Interviewer: The target is an amidohydrolase-related domain-containing protein from Salinisphaera japonica.

Target sequence: MDRSGITRACVFPPLMADYHTANLELRDWALDNEPRALVFARLGGADGPRPVRRFWQARQALGARLKGVAASVPDLEGFAGVKMIPHLSGLPDTETMTAINAAELPVLIHAGAHSTPSWIEKTVLPRLRGPVILAHLGAYPTEAGLLTDAVDLARRNARVYLDTSGVWVSEFLRYAAQRVPGKMLFGSDAPLAHPDVAWLQLASAIRCDKTLETIGWTNAAALFNLPGQFDR

Starting minibinder sequence: MKLKLEEKKGEDWKLIVALDEENNDIGNLVIQNVDGEKTPWIAVIVINSKLIKQEFFTDKSKIEEAKKLFKKLVKELEKQ

Modelled complex:
């Protein structure tokens, strides 16, 4: 693994009022500027933060009628997956969930104290057919009980994966890697965390090159059908 | 217990890890610049699987304060 070791990265828009436009702009930018990026569409119950959502829903519906654009169903073509942050942006409506499932896209979902592994299992997983990735090992910010719940969920559910983003506690990384190495995906939560530091923390916790390659590459390559990774 | 410190750094980050005799990561200090934030730096200290500090700052003297705190906590852990 070279210094960064990063050949592909998942990217998605930050918190903002209009994710529809931001998703498309990021996708189009990445096509021209960073072909290694796997662009995720950030989706929720409505565009933007919860306090503004009711206002923008009404304006968006009017705009769609005037322009002939459906306000609630995003165009998912060209996206590698979907990002959800339920406590900030809510959950997508039924039509959007249907579109996600039709596109067979993996879903990366914030998981921790505000959207627990148990809540995701009961509320979110039944609405999705594809892979679901619990961000932060399901333990955001540093909840050991949530970690064990997330690892158990990933172990017993074929569709559930975990990412390492924002995980500062090496014991958490080690705990998960010892139990579900085939379900873990490397993440840094950039720009909030430097990718080189995140990788070194993982490497320090695991100290096994085969496991690091699995977490840093092999699992993601299989999940996203990356070229040259699948030969049997 | 006997602990050793392992340090790595890049242009805008530093990682110090406290390792036991079996090379298990018992604690770590992360200092890094955070792009696009109002506060350009973050310090994170973890000791014995417990988050001790997570602070954003602009005053670079806080980097040395965080290093001193981490080394103090490591020495305290060695006495246990």
């Amino acid at each position: 693994m070279d210094r960064s070791g990063i050949t592909r990265a998942c990217v998605f828009p930050p918190l903002m009022a209009d994710y529809h436009t931001a998703n498309l702009e990021l996708r189009d930018w990445a096509l021209d500027n960073e072909p290694r990026a796997l662009v995720f569409a950030r989706l929720g119950g409505a565009d933007g933060p919860r306090p503004v959502r009711r206002f923008w829903q009404a304006r968006q519906a009017l705009g769609a009628r005037l322009k002939g654009v459906a306000a609630s169903v995003p165009d998912l073509e060209g996206f590698a997956g979907v990002k959800m942050i339920p406590h900030l942006s809510g959950l997508p409506d039924t039509e959007t969930m249907t579109a996600i499932n039709a596109a067979e896209l993996p879903v990366l979902i914030h998981a921790g104290a505000h959207s627990t592994p148990s809540w995701i299992e009961k509320t979110v997983l039944p609405r999705l057919r594809g892979p679901v990735i619990l961000a932060h090992l399901g333990a955001y910010p540093t909840e050991a009980g949530l970690l064990t719940d997330a690892v158990d969920l990933a172990r017993r559910n074929a569709r559930v994966y975990l990412d390492t983003s924002g995980v500062w506690v090496s014991e958490f990384l080690r705990y998960a890697a010892q139990r579900v190495p085939g379900k873990m995906l490397f993440g840094s939560d950039a720009p909030l965390a430097h990718p080189d530091v995140a990788w070194l923390q993982l490497a320090s916790a695991i100290r096994c090159d085969k496991t690091l390659e699995t977490i840093g590459w092999t699992n993601a390559a299989a999940l996203f059908n990356l070229p040259g990774q699948f030969d049997r | 217990m006997k602990l050793k410190l392992e340090e790595k750094k890049g242009e805008d980050w530093k990682l110090i890890v406290a390792l036991d005799e079996e090379n298990n990561d018992i604690g770590n200090l992360v200092i890094q610049n955070v792009d696009g934030e109002k506060t350009p730096w973050i310090a994170v200290i973890v000791i014995n699987s417990k988050l001790i500090k997570q602070e954003f700052f602009t005053d670079k003297s806080k980097i040395e304060e965080a290093k001193k705190l981490f080394k103090k906590l490591v020495k305290e852990l060695e006495k246990q």

All the structures and changes in binding discussed here are computed predictions, not measurements.

What does Q32E/V44G/V46I do to the binder?

Designer: Q32 is on strand 3, and V44 and V46 are on strand 4. Their contacts are unknown, since the model cannot place the starting design reliably. With these edits, predicted binding is weaker, and the placement stays uncertain. Glycine may destabilize the strand, but its effect can't be separated from the others. The start remains the working design.

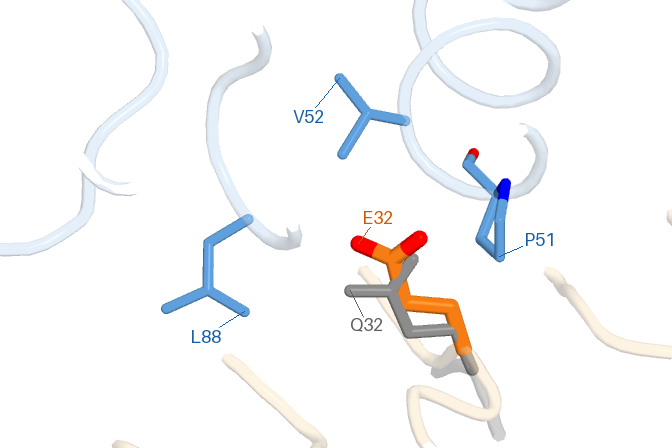
Q32E near target P51, V52 and L88 in overlaid designs, with the old side chain gray, the new one orange and target residues blue. These views use one predicted model apiece and draw its polar contacts as dashes; only those that persist from model to model count as bonds in the text.

Interviewer: How about D35S/E37L/Q54M?

Designer: These replace two acidic loop residues and a glutamine on strand 5, none with a known partner. The variant is less likely to bind, by the model, and is dropped. It has no dependable pose, so contacts can't explain why.

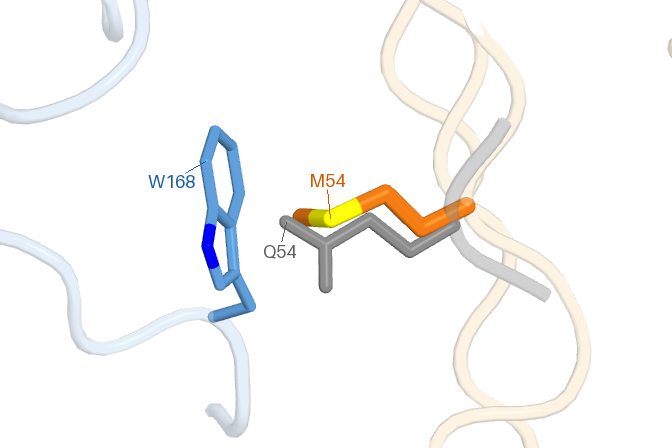
Q54M with target W168.

Interviewer: K8Y/V34W puts aromatic rings on strand 1 and in a loop. What happens?

Designer: Neither old residue has an established contact, and predicted binding stays about the same. Binder Y8 now rests against target L200, and binder W34 against target P191, H194 and P195. Rings can suit such surfaces, but these contacts bring no net gain, so the edits aren't kept.

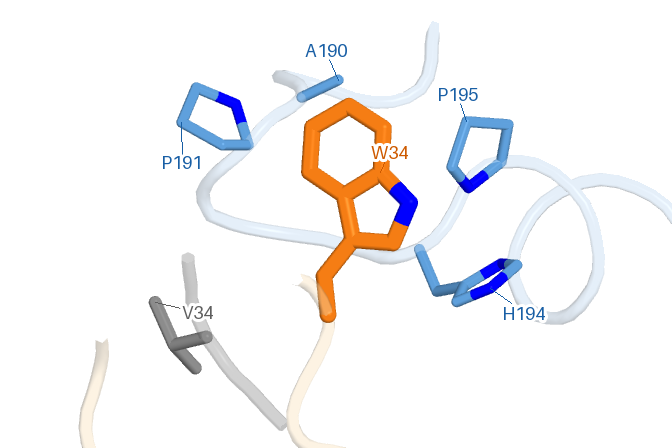
V34W in overlaid designs, with target A190, P191, H194 and P195.

Interviewer: And V34H/V44A?

Designer: The loop valine becomes a more polar histidine and the strand 4 valine shrinks, both without known contacts beforehand. The modelled interaction gets weaker, with no reliable pose. Both variants that trim V44 fare worse, hinting that its bulk matters, though neither isolates it. We stay with the start.

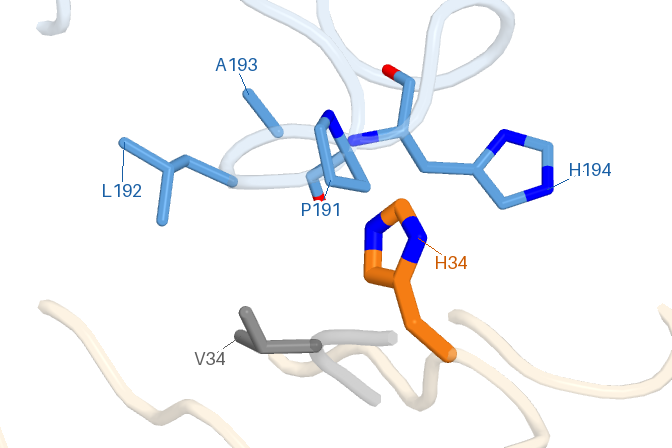
V34H with target P191, L192, A193 and H194.

Interviewer: What about L15V/L19Y on strand 2?

Designer: Neither leucine has an identifiable partner in the starting design. Swapping them for a smaller residue and an aromatic one leaves predicted binding essentially unchanged. The binder's position is still unresolved, and the pair is set aside.

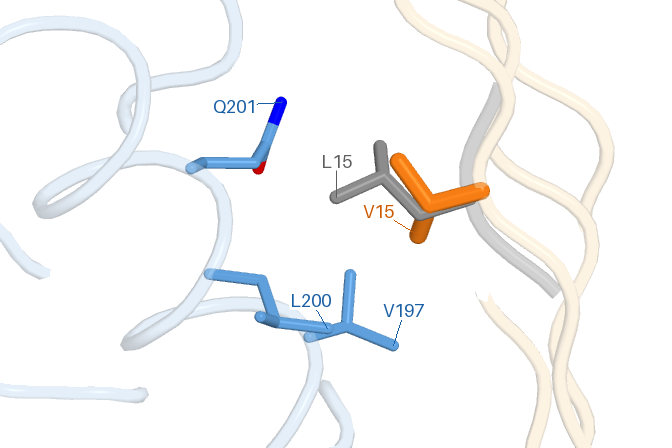
L15V with target V197, L200 and Q201.

Interviewer: How does D12H/L15A/L51Q fare?

Designer: It changes a loop aspartate and leucines on strands 2 and 5, whose contacts are likewise unknown. This is expected to be a weaker binder, and isn't adopted. Losing hydrophobic bulk could be the cause, but without a trustworthy pose that is a guess.

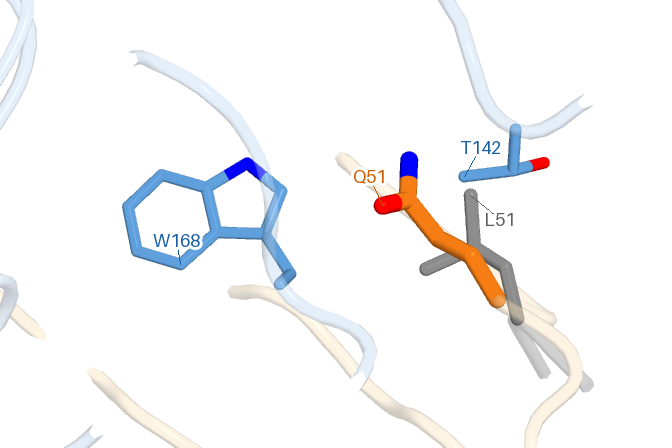
L51Q with target T142 and W168.

Interviewer: Does reversing a charge with K60E matter?

Designer: K60 is on the binder's helix, with no known target contact. The modelled interaction barely changes and the pose remains uncertain, so the working design keeps its lysine.

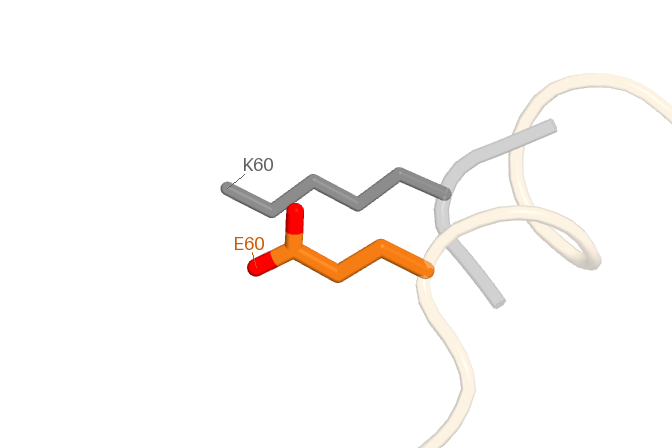
K60E, with no target residue close enough to draw.

Interviewer: What comes of I42L/S49A?

Designer: I42 is on strand 4 and S49 is in the loop after it, neither with a defined contact. The pair is predicted to strengthen binding and becomes the working design. The binder now has a credible pose, with L42 against target W168. Binder A49 lies against target E171 and hydrogen-bonds to it through its own backbone. Leucine's shape may fit the tryptophan ring better, and alanine may help the loop sit close, but either edit could be responsible.

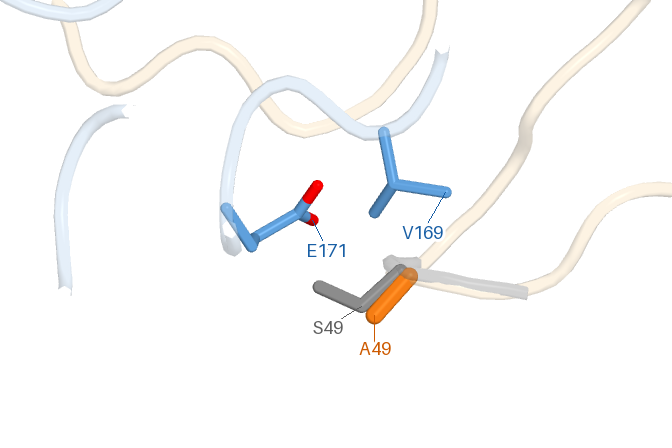
S49A with target V169 and E171.

Interviewer: What does L19F do on that background?

Designer: L19, on strand 2, leans on target R207. With phenylalanine there, predicted binding is about level. The ring only grazes target S204. Elsewhere, binder E6 loses its salt bridge to target R207, and binder N28 its hydrogen bond to target S170. The contacts don't explain why these losses cost so little. The edit isn't kept.

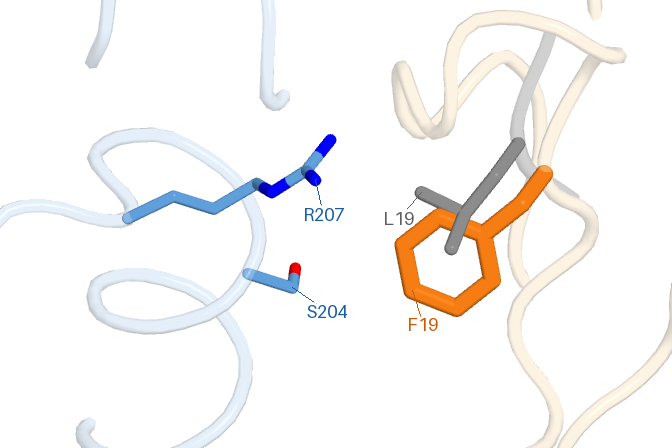
L19F with target S204 and R207.

Interviewer: And W13Q/Q32F/N48R?

Designer: Binder W13, on strand 2, covers target H194, D196, V197 and L200. Binder Q32 hydrogen-bonds to the backbone of target L192 and H194, and nestles against A193 and H194. Binder N48, in a loop, just brushes target E171. The modelled interaction gets much weaker, and the reliable pose is lost. Glutamine lacks tryptophan's broad surface, and phenylalanine's side chain cannot make those hydrogen bonds. Both are plausible causes, though the blame can't be divided among the three edits. All are discarded.

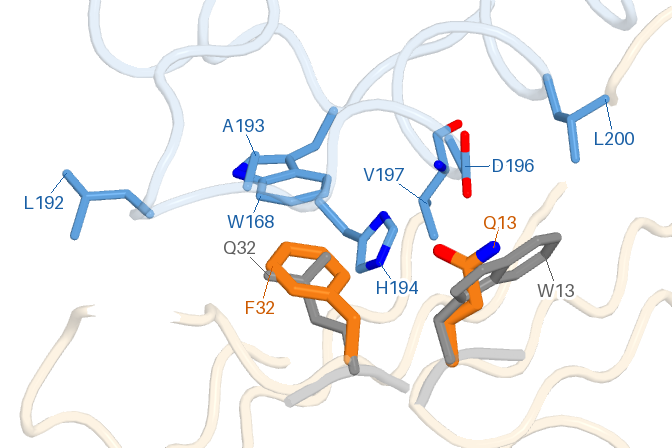
W13Q and Q32F in overlaid designs, with target W168, L192, A193, H194, D196, V197 and L200.

Interviewer: What happens with N28I/Q54M?

Designer: Binder N28, on strand 3, hydrogen-bonds to target S170, while binder Q54 makes only glancing contact with target W168. The variant is less likely to bind, by the model, and can't be placed with confidence, so it is dropped. Isoleucine may be too nonpolar for that spot. However, L19F loses the same hydrogen bond without harm, and Q54M could contribute.

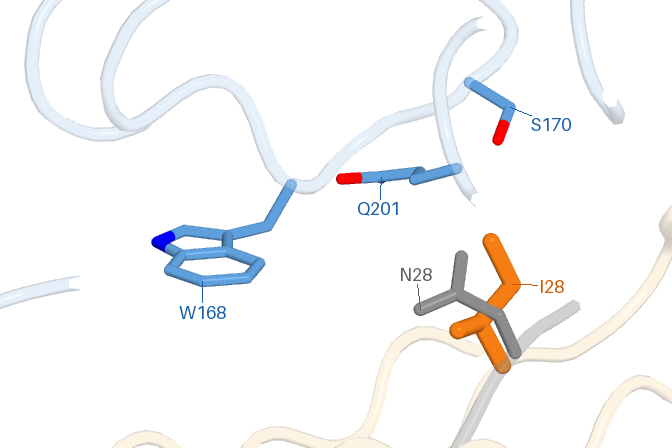
N28I with target W168, S170 and Q201.

Interviewer: V46T swaps a methyl group for a hydroxyl. What follows?

Designer: V46, on strand 4, sits against target W168 and V169. Predicted binding is much stronger with threonine, and this becomes the working design. T46 touches the same residues, while binder L15 gains contact with target Q201 and binder D25 with target S204. Threonine keeps the branched shape that suits a strand and may let the sheet settle differently. No new hydrogen bond to the target appears at T46, so the local contacts don't account for the size of the gain.

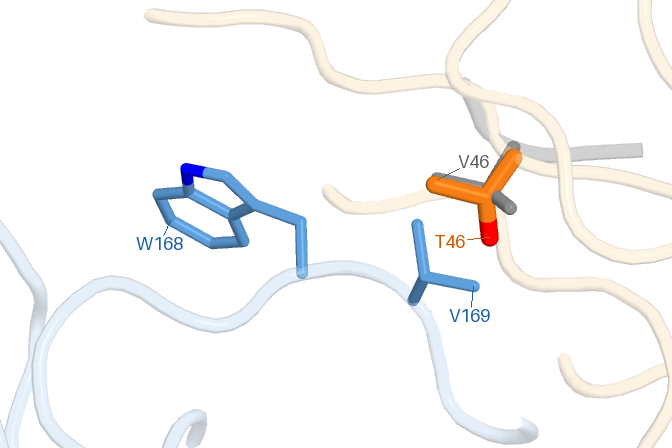
V46T with target W168 and V169.

Interviewer: How about I26K?

Designer: I26, on strand 3, lightly touches target E171 and R174. The edit is predicted to weaken binding sharply and is rejected. K26 only skims E171, forming no salt bridge. Binder L51 gains contact with target T142, but binder D25 loses its backbone hydrogen bond to target R174 and its packing against S204. Repulsion between the lysine and R174 may displace that stretch, or the isoleucine may be needed to support it.

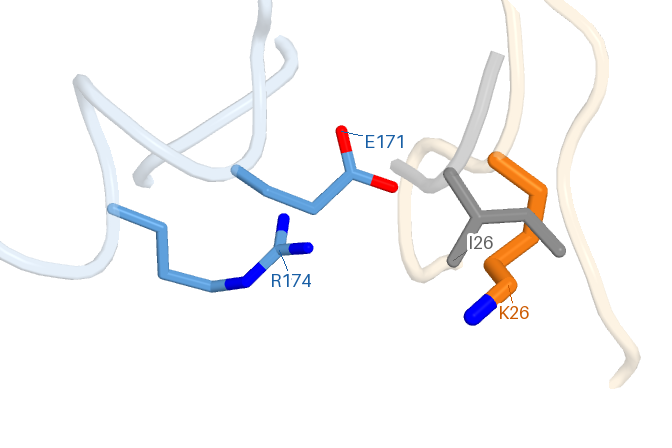
I26K with target E171 and R174.

Interviewer: What does A18L/L19F/K60E give?

Designer: Binder A18, on strand 2, and K60 have no consistent target contact, while L19 rests on target R207. This is expected to be a stronger binder, and it takes over as the working design. F19 lies against R207, a reasonable pairing of ring and arginine, while L18 and E60 have no steady partner. Binder N28 trades its hydrogen bond with target S170 for one to the backbone of W168. Binder L51 reaches target T142, and the salt bridge from binder E6 to R207 goes.

L19F and K60E are each neutral alone in earlier designs, which suggests that L18 might help through the binder's own packing. But A18L is never isolated, and the background differs, so the credit stays with the combination.

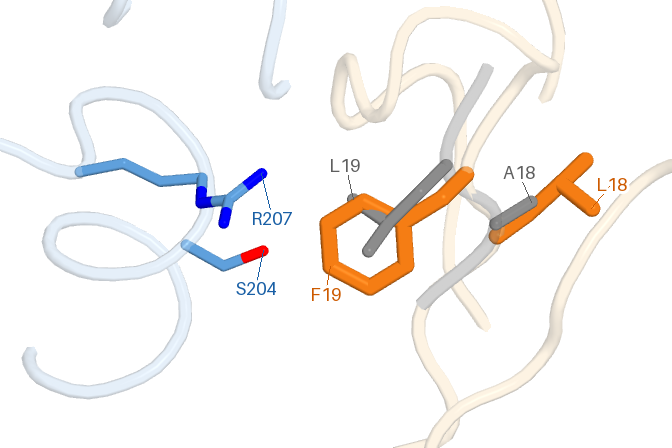
L19F and A18L with target S204 and R207.

Interviewer: And the charge reversal K14E?

Designer: K14 is on strand 2, without a persistent target contact. Predicted binding is much the same. E14 finds no partner either, which probably explains the indifference, and the working design stays as it is.

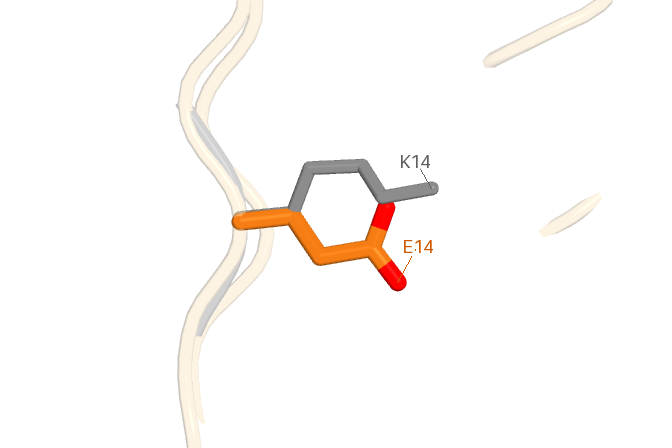
K14E, with no target residue near enough to show.

Interviewer: Which design comes out best overall?

Designer: The one carrying A18L/L19F/I42L/V46T/S49A/K60E. Its predicted binding is much stronger than the start's, and its interface is modelled with confidence.

Final sequence: MKLKLEEKKGEDWKLIVLFDEENNDIGNLVIQNVDGEKTPWLAVITINAKLIKQEFFTDESKIEEAKKLFKKLVKELEKQ

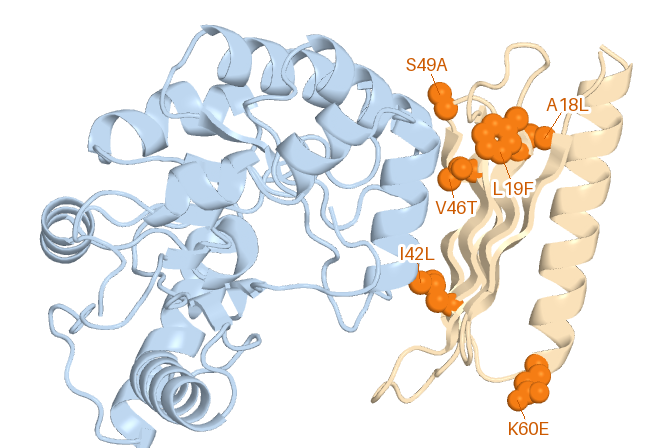
The whole final complex, with the target pale blue, the binder pale orange and side chains that differ from the start as orange spheres.

Interviewer: What does this target want from a binder?

Designer: The predictions favor a sheet that covers two neighboring patches. Around target W168 and V169, they favor compact aliphatic side chains at binder V30, L42 and V44, with threonine at 46, the only edit that helps in isolation. Binder L51 extends this patch to target T142.

Along the target helix running from D196 to A205, they favor a broad aromatic at binder W13, with hydrophobic L15 and V17 and the long chain of K8 alongside. Binder F19 meets target R207 just beyond, though phenylalanine alone shows no advantage over leucine.

Polar groups appear to fix the alignment. Binder Q32 and N28 hydrogen-bond to the target's backbone, and binder D25 to target S170 and S204. The backbones of binder N23, D25 and A49 bond to target R207, R174 and E171, respectively.

The clearest thing to avoid is lysine at binder position 26. Evidence from combined edits also argues against shrinking W13 or V44, or making N28 or Q32 hydrophobic. Aromatics at binder positions 8 and 34, or lone charge reversals at 14 and 60, offer no predicted gain.